A surface that mixes aromatic rings with arginines, lysines and exposed loop backbone poses an awkward chemical problem: a binder has to cover the greasy parts without leaving the polar groups beside them buried and unpaired. The site here lay on a putative phage head-tail adaptor from Bacillaceae, and the binder was a helical miniprotein of 65 residues. Every structure and every effect on binding was computed, not measured.

Target sequence, possibly one domain of the protein: MNSAKYRHRVDIQNKESVRNDDGEWIDDWVLDYKLWARKLENGGDEYFNAKAVNAVRTVVWECRYNKPLHQNGEGKRIYYDGQSYEIKNVSDKTGLRKELEITTEAVIS

Starting binder: DLNFSEAELQEVVDSIYDELRRNYDSAEELIADFKEFLLEIFDDLSPDNVKLAQKLFREKVKAEQ

Co-folded model of the target and the binder:
Amino acid sequence: MNSAKYRHRVDIQNKESVRNDDGEWIDDWVLDYKLWARKLENGGDEYFNAKAVNAVRTVVWECRYNKPLHQNGEGKRIYYDGQSYEIKNVSDKTGLRKELEITTEAVIS
Amino acid sequence: DLNFSEAELQEVVDSIYDELRRNYDSAEELIADFKEFLLEIFDDLSPDNVKLAQKLFREKVKAEQ
């Protein structure tokens, strides 16, 4: 039997510019769709930017292939369990259209 | 073994349908891939839950087609 891998139910969100009551443009995150995904938090991601003033945490996710995320996923974010992760890259590593690897950066507060 | 209520299982079935319909147009393709995807999400479902999920999924596909 295959081991379970897509146990995280994540939101994929679009950034949309809306105008507030003061006439200012502000960004708002709007749900695009939901996916079953695997969160890969193994320790290697946490050594990035050891020399930087602010830590950057890279989180990698896997999900089933889907064309909208593959073609248009950069600039969206993953929202899961109260945390936001900006999507930096979406890759079909094998080229077989079976899975996607999603590289994200955590939004540090 | 995981053992969801029928209502919980219906929510899982609906979520899988929403993903699979983006990739497939035919009921046959949807049904053929459903069990594999279900077990990629939950590998320890009880046999009764797998059977019920497959039934609910077939009903979902029929209702949406």
């Amino acid at each position: 039997m295959n081991s379970a891998k897509y146990r995280h139910r994540v939101d994929i969100q679009n950034k949309e510019s809306v105008r507030n009551d003061d006439g200012e443009w502000i960004d708002d995150w709007v749900l695009d769709y939901k996916l079953w995904a695997r969160k890969l938090e193994n320790g290697g991601d946490e050594y990035f930017n050891a020399k930087a003033v602010n830590a950057v945490r890279t989180v990698v996710w896997e999900c089933r292939y889907n064309k909208p995320l593959h073609q248009n996923g950069e600039g969206k974010r993953i929202y899961y369990d109260g945390q936001s992760y900006e999507i930096k890259n979406v890759s079909d590593k094998t080229g077989l259209r079976k899975e996607l690897e999603i590289t994200t950066e955590a939004v540090i507060s | 073994d995981l053992n969801f209520s029928e209502a919980e299982l219906q929510e899982v079935v609906d979520s899988i349908y929403d993903e699979l319909r983006r990739n497939y147009d035919s009921a046959e393709e949807l049904i053929a891939d459903f069990k594999e995807f279900l077990l990629e999400i939950f590998d320890d479902l009880s046999p009764d839950n797998v059977k019920l999920a497959q039934k609910l999924f077939r009903e979902k596909v029929k209702a949406e087609q």

In the starting model, binder helix 1 lay against target strands: S15 hydrogen-bonded to target W36, E19 paired with target R9, and R22 rested on target Y33. From helix 2, F37 and I41 covered target Y6 and W36, while D33 and E40 paired with target R64. Each mutant was made from, and compared with, the best design so far, the incumbent.

Y24D/A53G improved predicted binding. Binder Y24, in the loop after helix 1, had no stable partner, whereas the aspartate formed a salt bridge with target K67. Its neighbor N23 gained a hydrogen bond to the backbone of that lysine, binder E36 paired with target R64, and binder D43 bonded to the backbone of target S3. Position 53, in helix 3, made no lasting contact as either residue. The new charge pair was the likelier cause, though the substitutions were not separated. Both were carried forward.

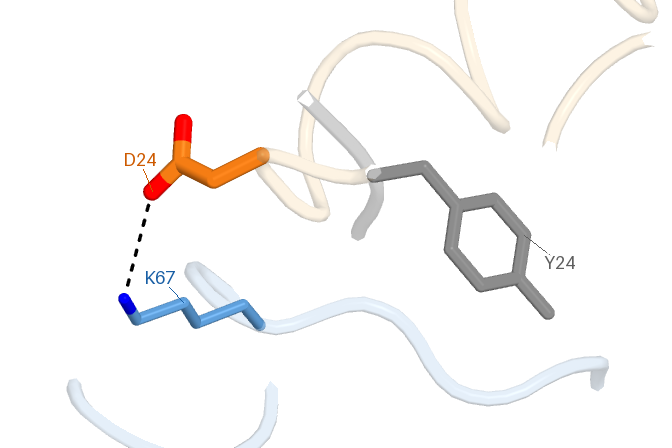
Y24D beside target K67, with the old binder laid onto the new pose; the old side chain is gray, the new one orange and the target blue. Here and below, any dashes link polar atoms that lie close in one sampled model; the description keeps to bonds found in a majority of the models.

D18W/N23L scored far below the incumbent. Binder N23 had hydrogen-bonded to the backbone of target Y65 and K67, which a leucine side chain cannot do. The salt bridges from binder D24 to target K67 and from binder D33 to target R64 also disappeared. On helix 1, D18 had only grazed target Y33, and tryptophan found no partner, so the contacts pointed mainly to position 23.

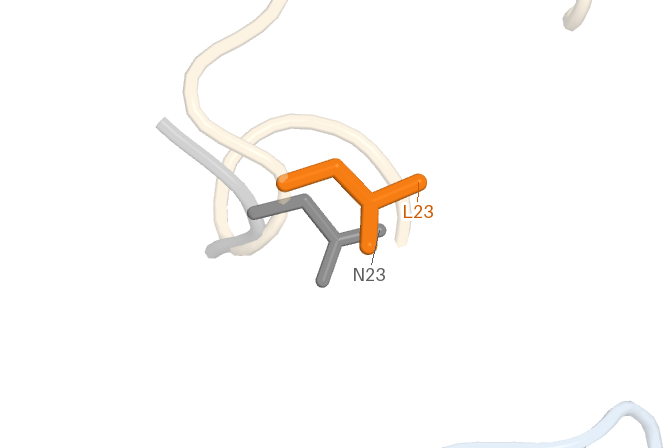
N23L, with the old binder laid onto the new pose and no target residue near enough to draw.

The predicted effect of D24L/D33A was strongly negative. Both binder aspartates had formed salt bridges, D24 with target K67 and D33 with target R64. Leucine held no contact and alanine merely brushed the arginine, while binder N23 lost its bond to the backbone of target Y65. Taking acidic partners from two basic residues probably caused the loss, in unknown proportions.

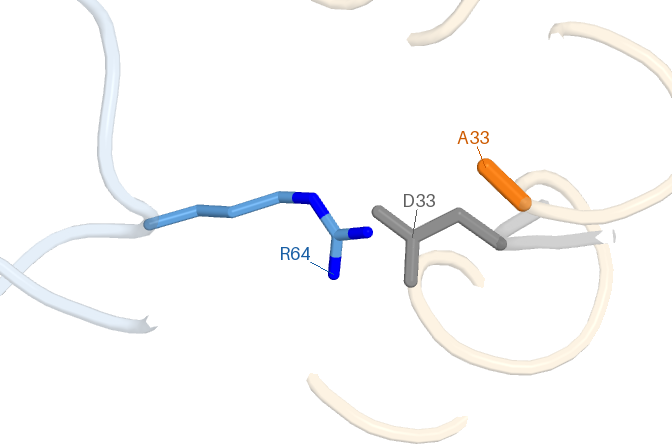
D33A beside target R64.

I41M greatly reduced predicted binding. The isoleucine, at the end of helix 2, had sat against target W36; methionine touched both that ring and target Y6, but the binder shifted its pose. A compact, branched side chain may have seated the helix in a way that a longer, flexible one could not.

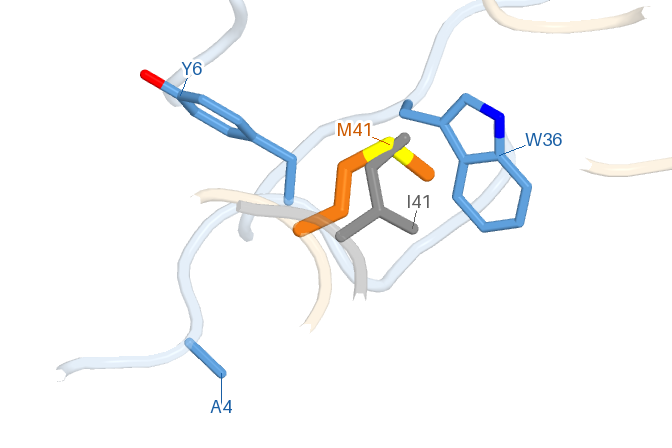
I41M among target A4, Y6 and W36.

R22I/E40D also fell far below the incumbent. Locally little seemed lost: I22 kept the arginine's contacts with target Y33 and P68 and added target N66, while D40 retained the backbone hydrogen bonds to target K5 and Y6 and the salt bridge to target R64. Elsewhere, however, binder D24 parted from target K67, and binder D33 and E36 from target R64. Either substitution could have strained this wider network of charges.

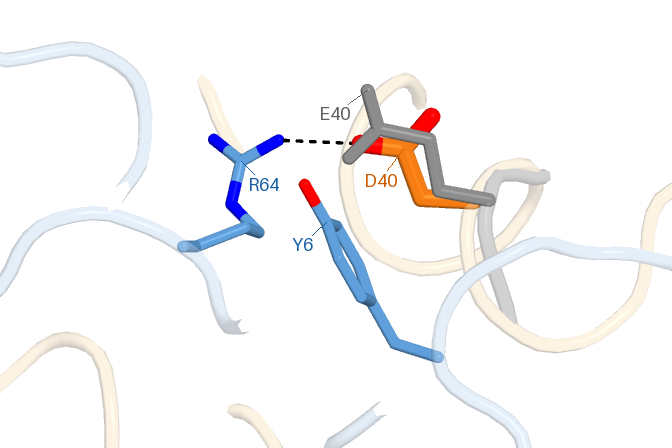
E40D with target Y6 and R64.

With F37Y/D44I, predicted binding was reduced. Binder F37 had nestled among target Y6, W36 and R64; tyrosine lost the tryptophan contact, and binder S15 lost its hydrogen bond to the same residue. The bridge from binder E36 to target R64 went too. In the loop after helix 2, I44 leaned on target N2, which aspartate had only skimmed. The added hydroxyl seemed the likelier problem, but this pair alone could not establish that.

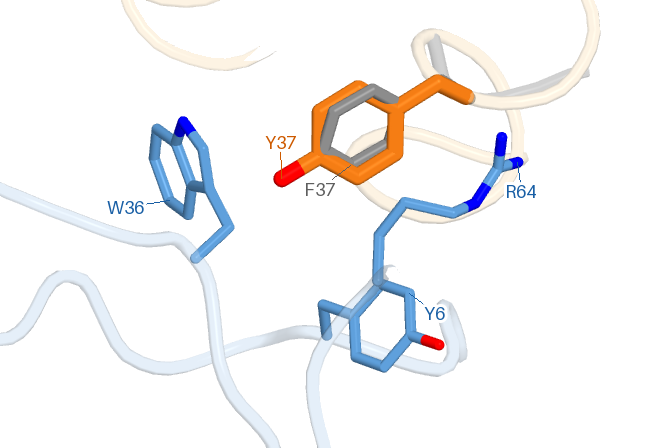
F37Y among target Y6, W36 and R64.

N23L on its own had a large negative predicted effect. Leucine gave up the hydrogen bonds to the backbone of target Y65 and K67 and kept only a glancing contact with the tyrosine. Binder D24 and D33 again lost their salt bridges, and a new one between binder D44 and target R7 did not compensate. This substitution was thus damaging without D18W, plausibly because the asparagine amide positioned the loop for the charge pairs around it.

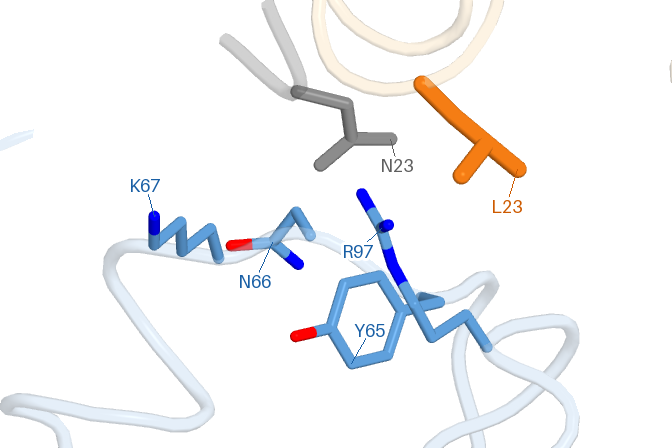
N23L near target Y65, N66, K67 and R97.

N23Y scored far below the incumbent as well. Tyrosine did find partners, hydrogen-bonding to target N66 and lying against it and target P68, but these replaced the asparagine's bonds to the target backbone. Binder D24 lost target K67, R22 lost target P68, and F37 lost target Y6. A bulky polar ring apparently could not reproduce the geometry of a small amide.

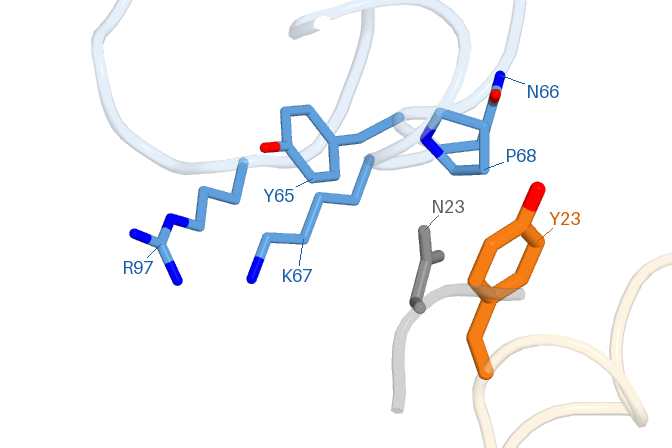
N23Y near target Y65, N66, K67, P68 and R97.

The predicted effect of D43P was positive. The aspartate, in the loop after helix 2, had hydrogen-bonded to target S3 and touched target S3 and A4. Proline surrendered the hydrogen bonding and lay against target N2 and A4. Its ring may have stiffened the loop in a suitable shape, or covered the target's N-terminal segment without the cost of stripping water from a charge. This mutant became the incumbent.

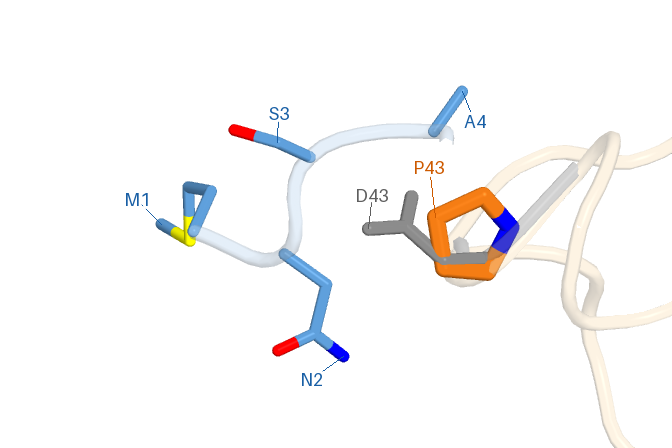
D43P alongside target M1, N2, S3 and A4.

D18Q reduced predicted binding. Neither residue at this helix 1 position held a stable contact with the target, so the contacts did not explain the result. Losing a negative charge near a basic surface was one possible reason.

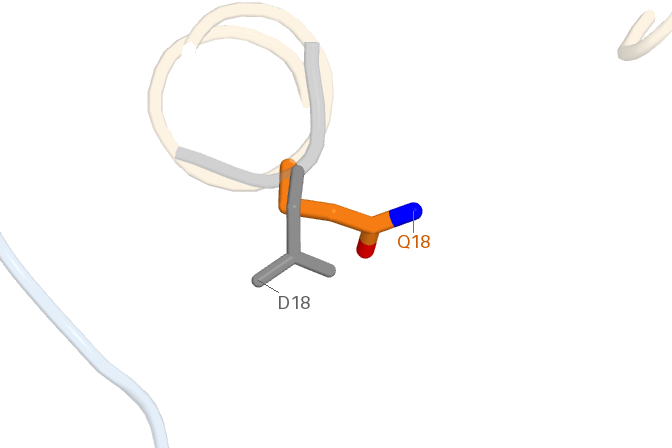
D18Q, with no target residue near enough to draw.

For F37T, predicted binding was sharply reduced. Threonine touched target R64 and hydrogen-bonded to it, but no longer reached target Y6 or W36 as phenylalanine had. Binder I41 picked up a contact with target Y6, yet the small polar side chain presumably left the aromatic patch poorly covered.

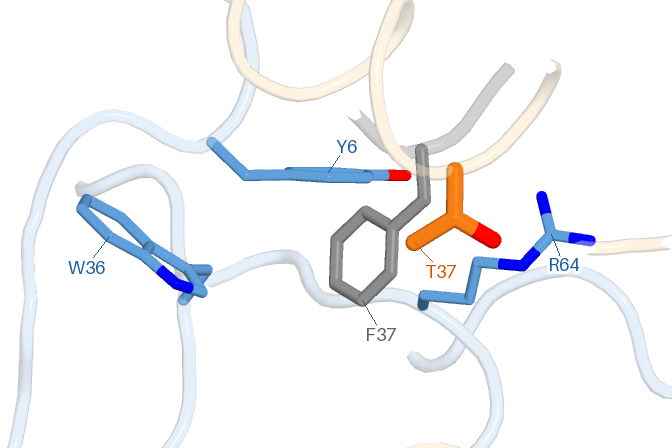
F37T with target Y6, W36 and R64.

F37W likewise scored far below the incumbent. Although large and aromatic, tryptophan also lost target Y6 and W36 and retained only target R64. Taken with threonine and, less cleanly, tyrosine, this suggested a space matched to a plain phenyl ring, where extra bulk did not produce better packing.

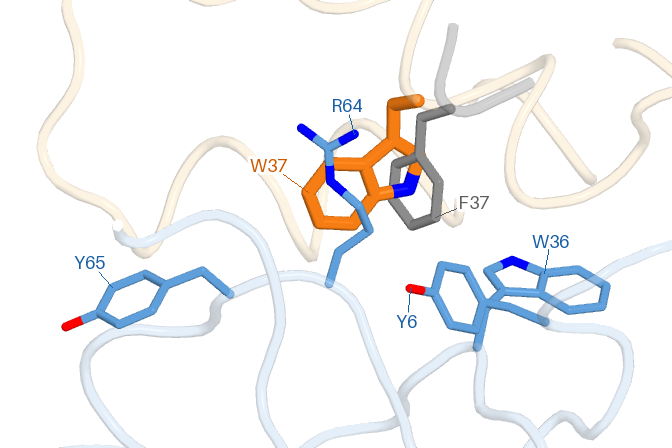
F37W among target Y6, W36, R64 and Y65.

E40M had a negative predicted effect. Methionine preserved the main-chain hydrogen bonds to target K5 and Y6 and still lay against the tyrosine, but it lost the salt bridge to target R64 and the packing against target K5. Since the backbone pairing survived, the glutamate side chain appeared to contribute in its own right, probably through its charge.

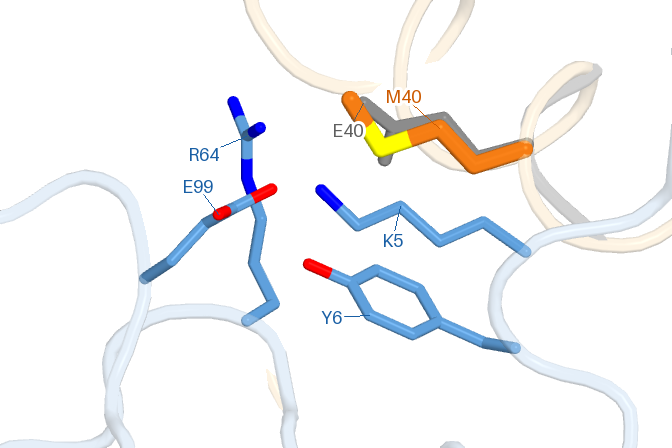
E40M with target K5, Y6, R64 and E99.

D44T left predicted binding essentially unchanged. The loop aspartate had only brushed target M1 and N2, and threonine made no lasting contact, so there seemed little to lose. The incumbent kept D44.

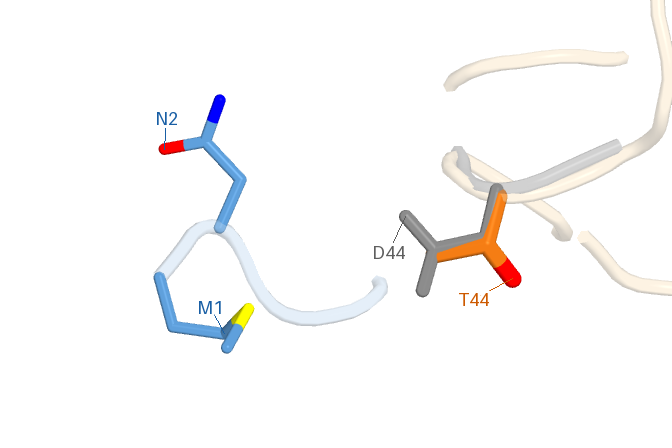
D44T near target M1 and N2.

R22S/I41W scored far below the incumbent. Binder R22 had rested on target Y33 and P68, and I41 on target W36, but the mutant could not be placed reliably, so its contacts could not be read. Lost packing at position 22 and crowding at position 41 were both plausible, and neither was demonstrated.

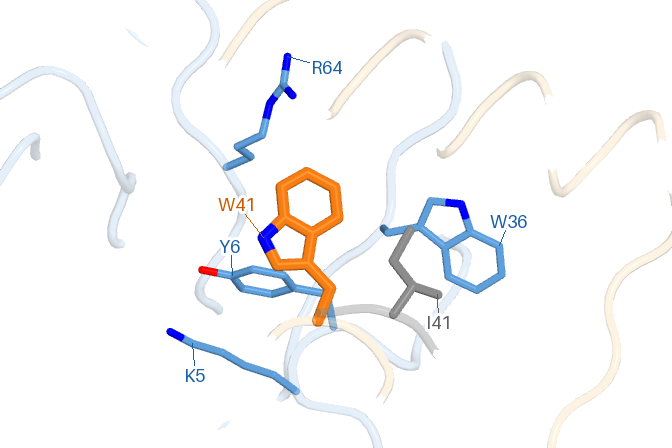
I41W with target K5, Y6, W36 and R64.

With D44I alone, predicted binding was about unchanged, and the substitution was not kept. Isoleucine turned a marginal contact with target N2 into steady packing, and binder P43 added a contact with target S3, to no evident benefit. This suggested that F37Y had caused the earlier F37Y/D44I loss, although the neighboring proline had been absent then.

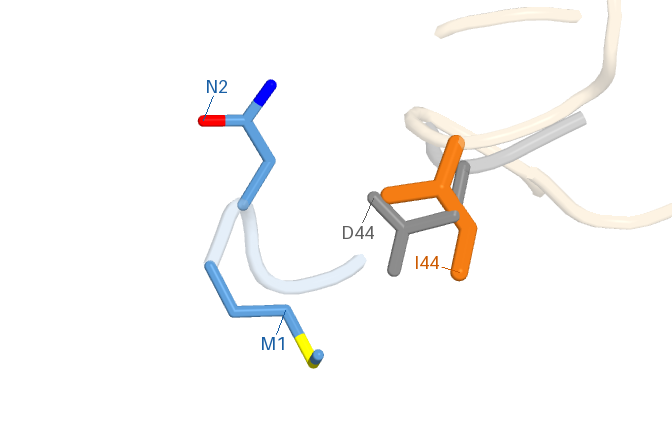
D44I near target M1 and N2.

L20Y scored above the incumbent and replaced it. The leucine, on helix 1, had no stable target contact, and tyrosine only just reached target R64. More changed around it: binder D24 settled against target K67, D33 gained a salt bridge to target K98, and D44 hydrogen-bonded to target N2. Meanwhile binder E36 lost its bridge to target R64 and F37 its contact with target W36. The benefit was probably indirect, perhaps from the larger ring adjusting how the helices presented their side chains.

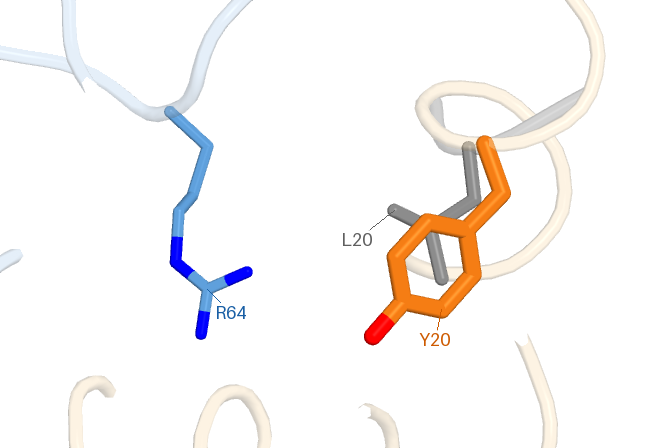
L20Y beside target R64.

D24Y/P43L had a strongly negative predicted effect. Binder D24 had paired with target K67 and P43 had lain against target N2 and A4; with both replaced, no trustworthy arrangement of the complex emerged. Disturbing both contact loops at once may have been responsible, but the loss could not be divided between them.

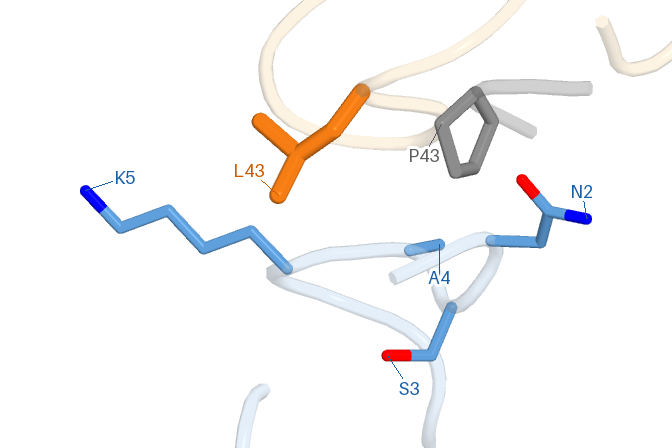
P43L with target N2, S3, A4 and K5.

D24N/D44E greatly reduced predicted binding. Asparagine, close to aspartate in shape but neutral, lost hold of target K67, and the longer glutamate lost the hydrogen bond to target N2. Binder D33 and E36 also lost salt bridges to target K98, and E40 its packing against target K5. The earlier tolerance at position 44 pointed to the missing charge at 24, with the caveat that D44 had since acquired a hydrogen bond.

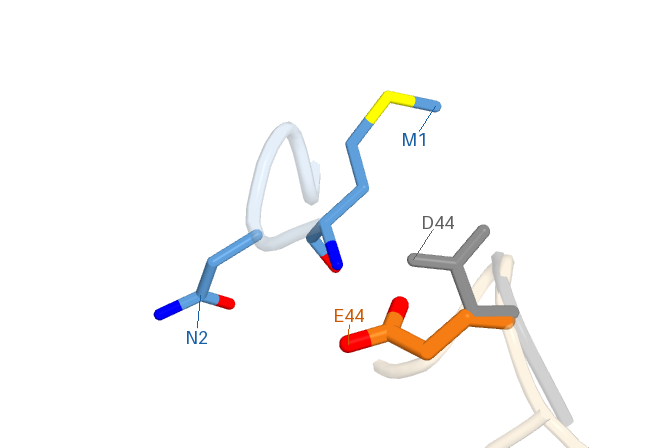
D44E near target M1 and N2.

The best design overall carried L20Y/Y24D/D43P/A53G. Its predicted binding was greatly improved over the start, and its interface was modelled with confidence.

Final binder: DLNFSEAELQEVVDSIYDEYRRNDDSAEELIADFKEFLLEIFPDLSPDNVKLGQKLFREKVKAEQ

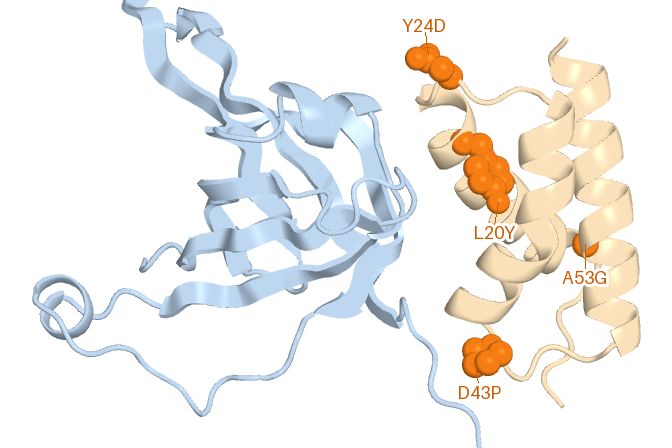
The whole final complex, with the target pale blue, the binder pale orange and the side chains that differ from the start as orange spheres.

Taken together, the predictions favored a closely fitted hydrophobic center surrounded by acidic side chains. At the center, they preferred phenylalanine at binder position 37, against target Y6 and R64, and isoleucine at 41, against target W36. Around it, they favored binder D24 facing target K67 and binder E40 facing target R64, with its backbone paired to target K5 and Y6. Binder D33 bridged target R64 and K98, although neither it nor D24 was changed alone. Binder S15, E19, E36 and F42 also made interface contacts but were never varied, and R22 was varied only in pairs.

In the binder loops, the predictions favored a small amide at 23, bonded to the backbone of target Y65 and K67, and proline at 43, against target N2 and A4. They also preferred tyrosine at 20 on helix 1 despite its slight contact, while position 44 tolerated threonine or isoleucine before that tyrosine was added. What they disfavored was resizing the ring at 37, lengthening the side chain at 41, replacing the amide at 23 with a greasy or bulky group, and removing acids from this basic site, even when the replacement made new contacts of its own.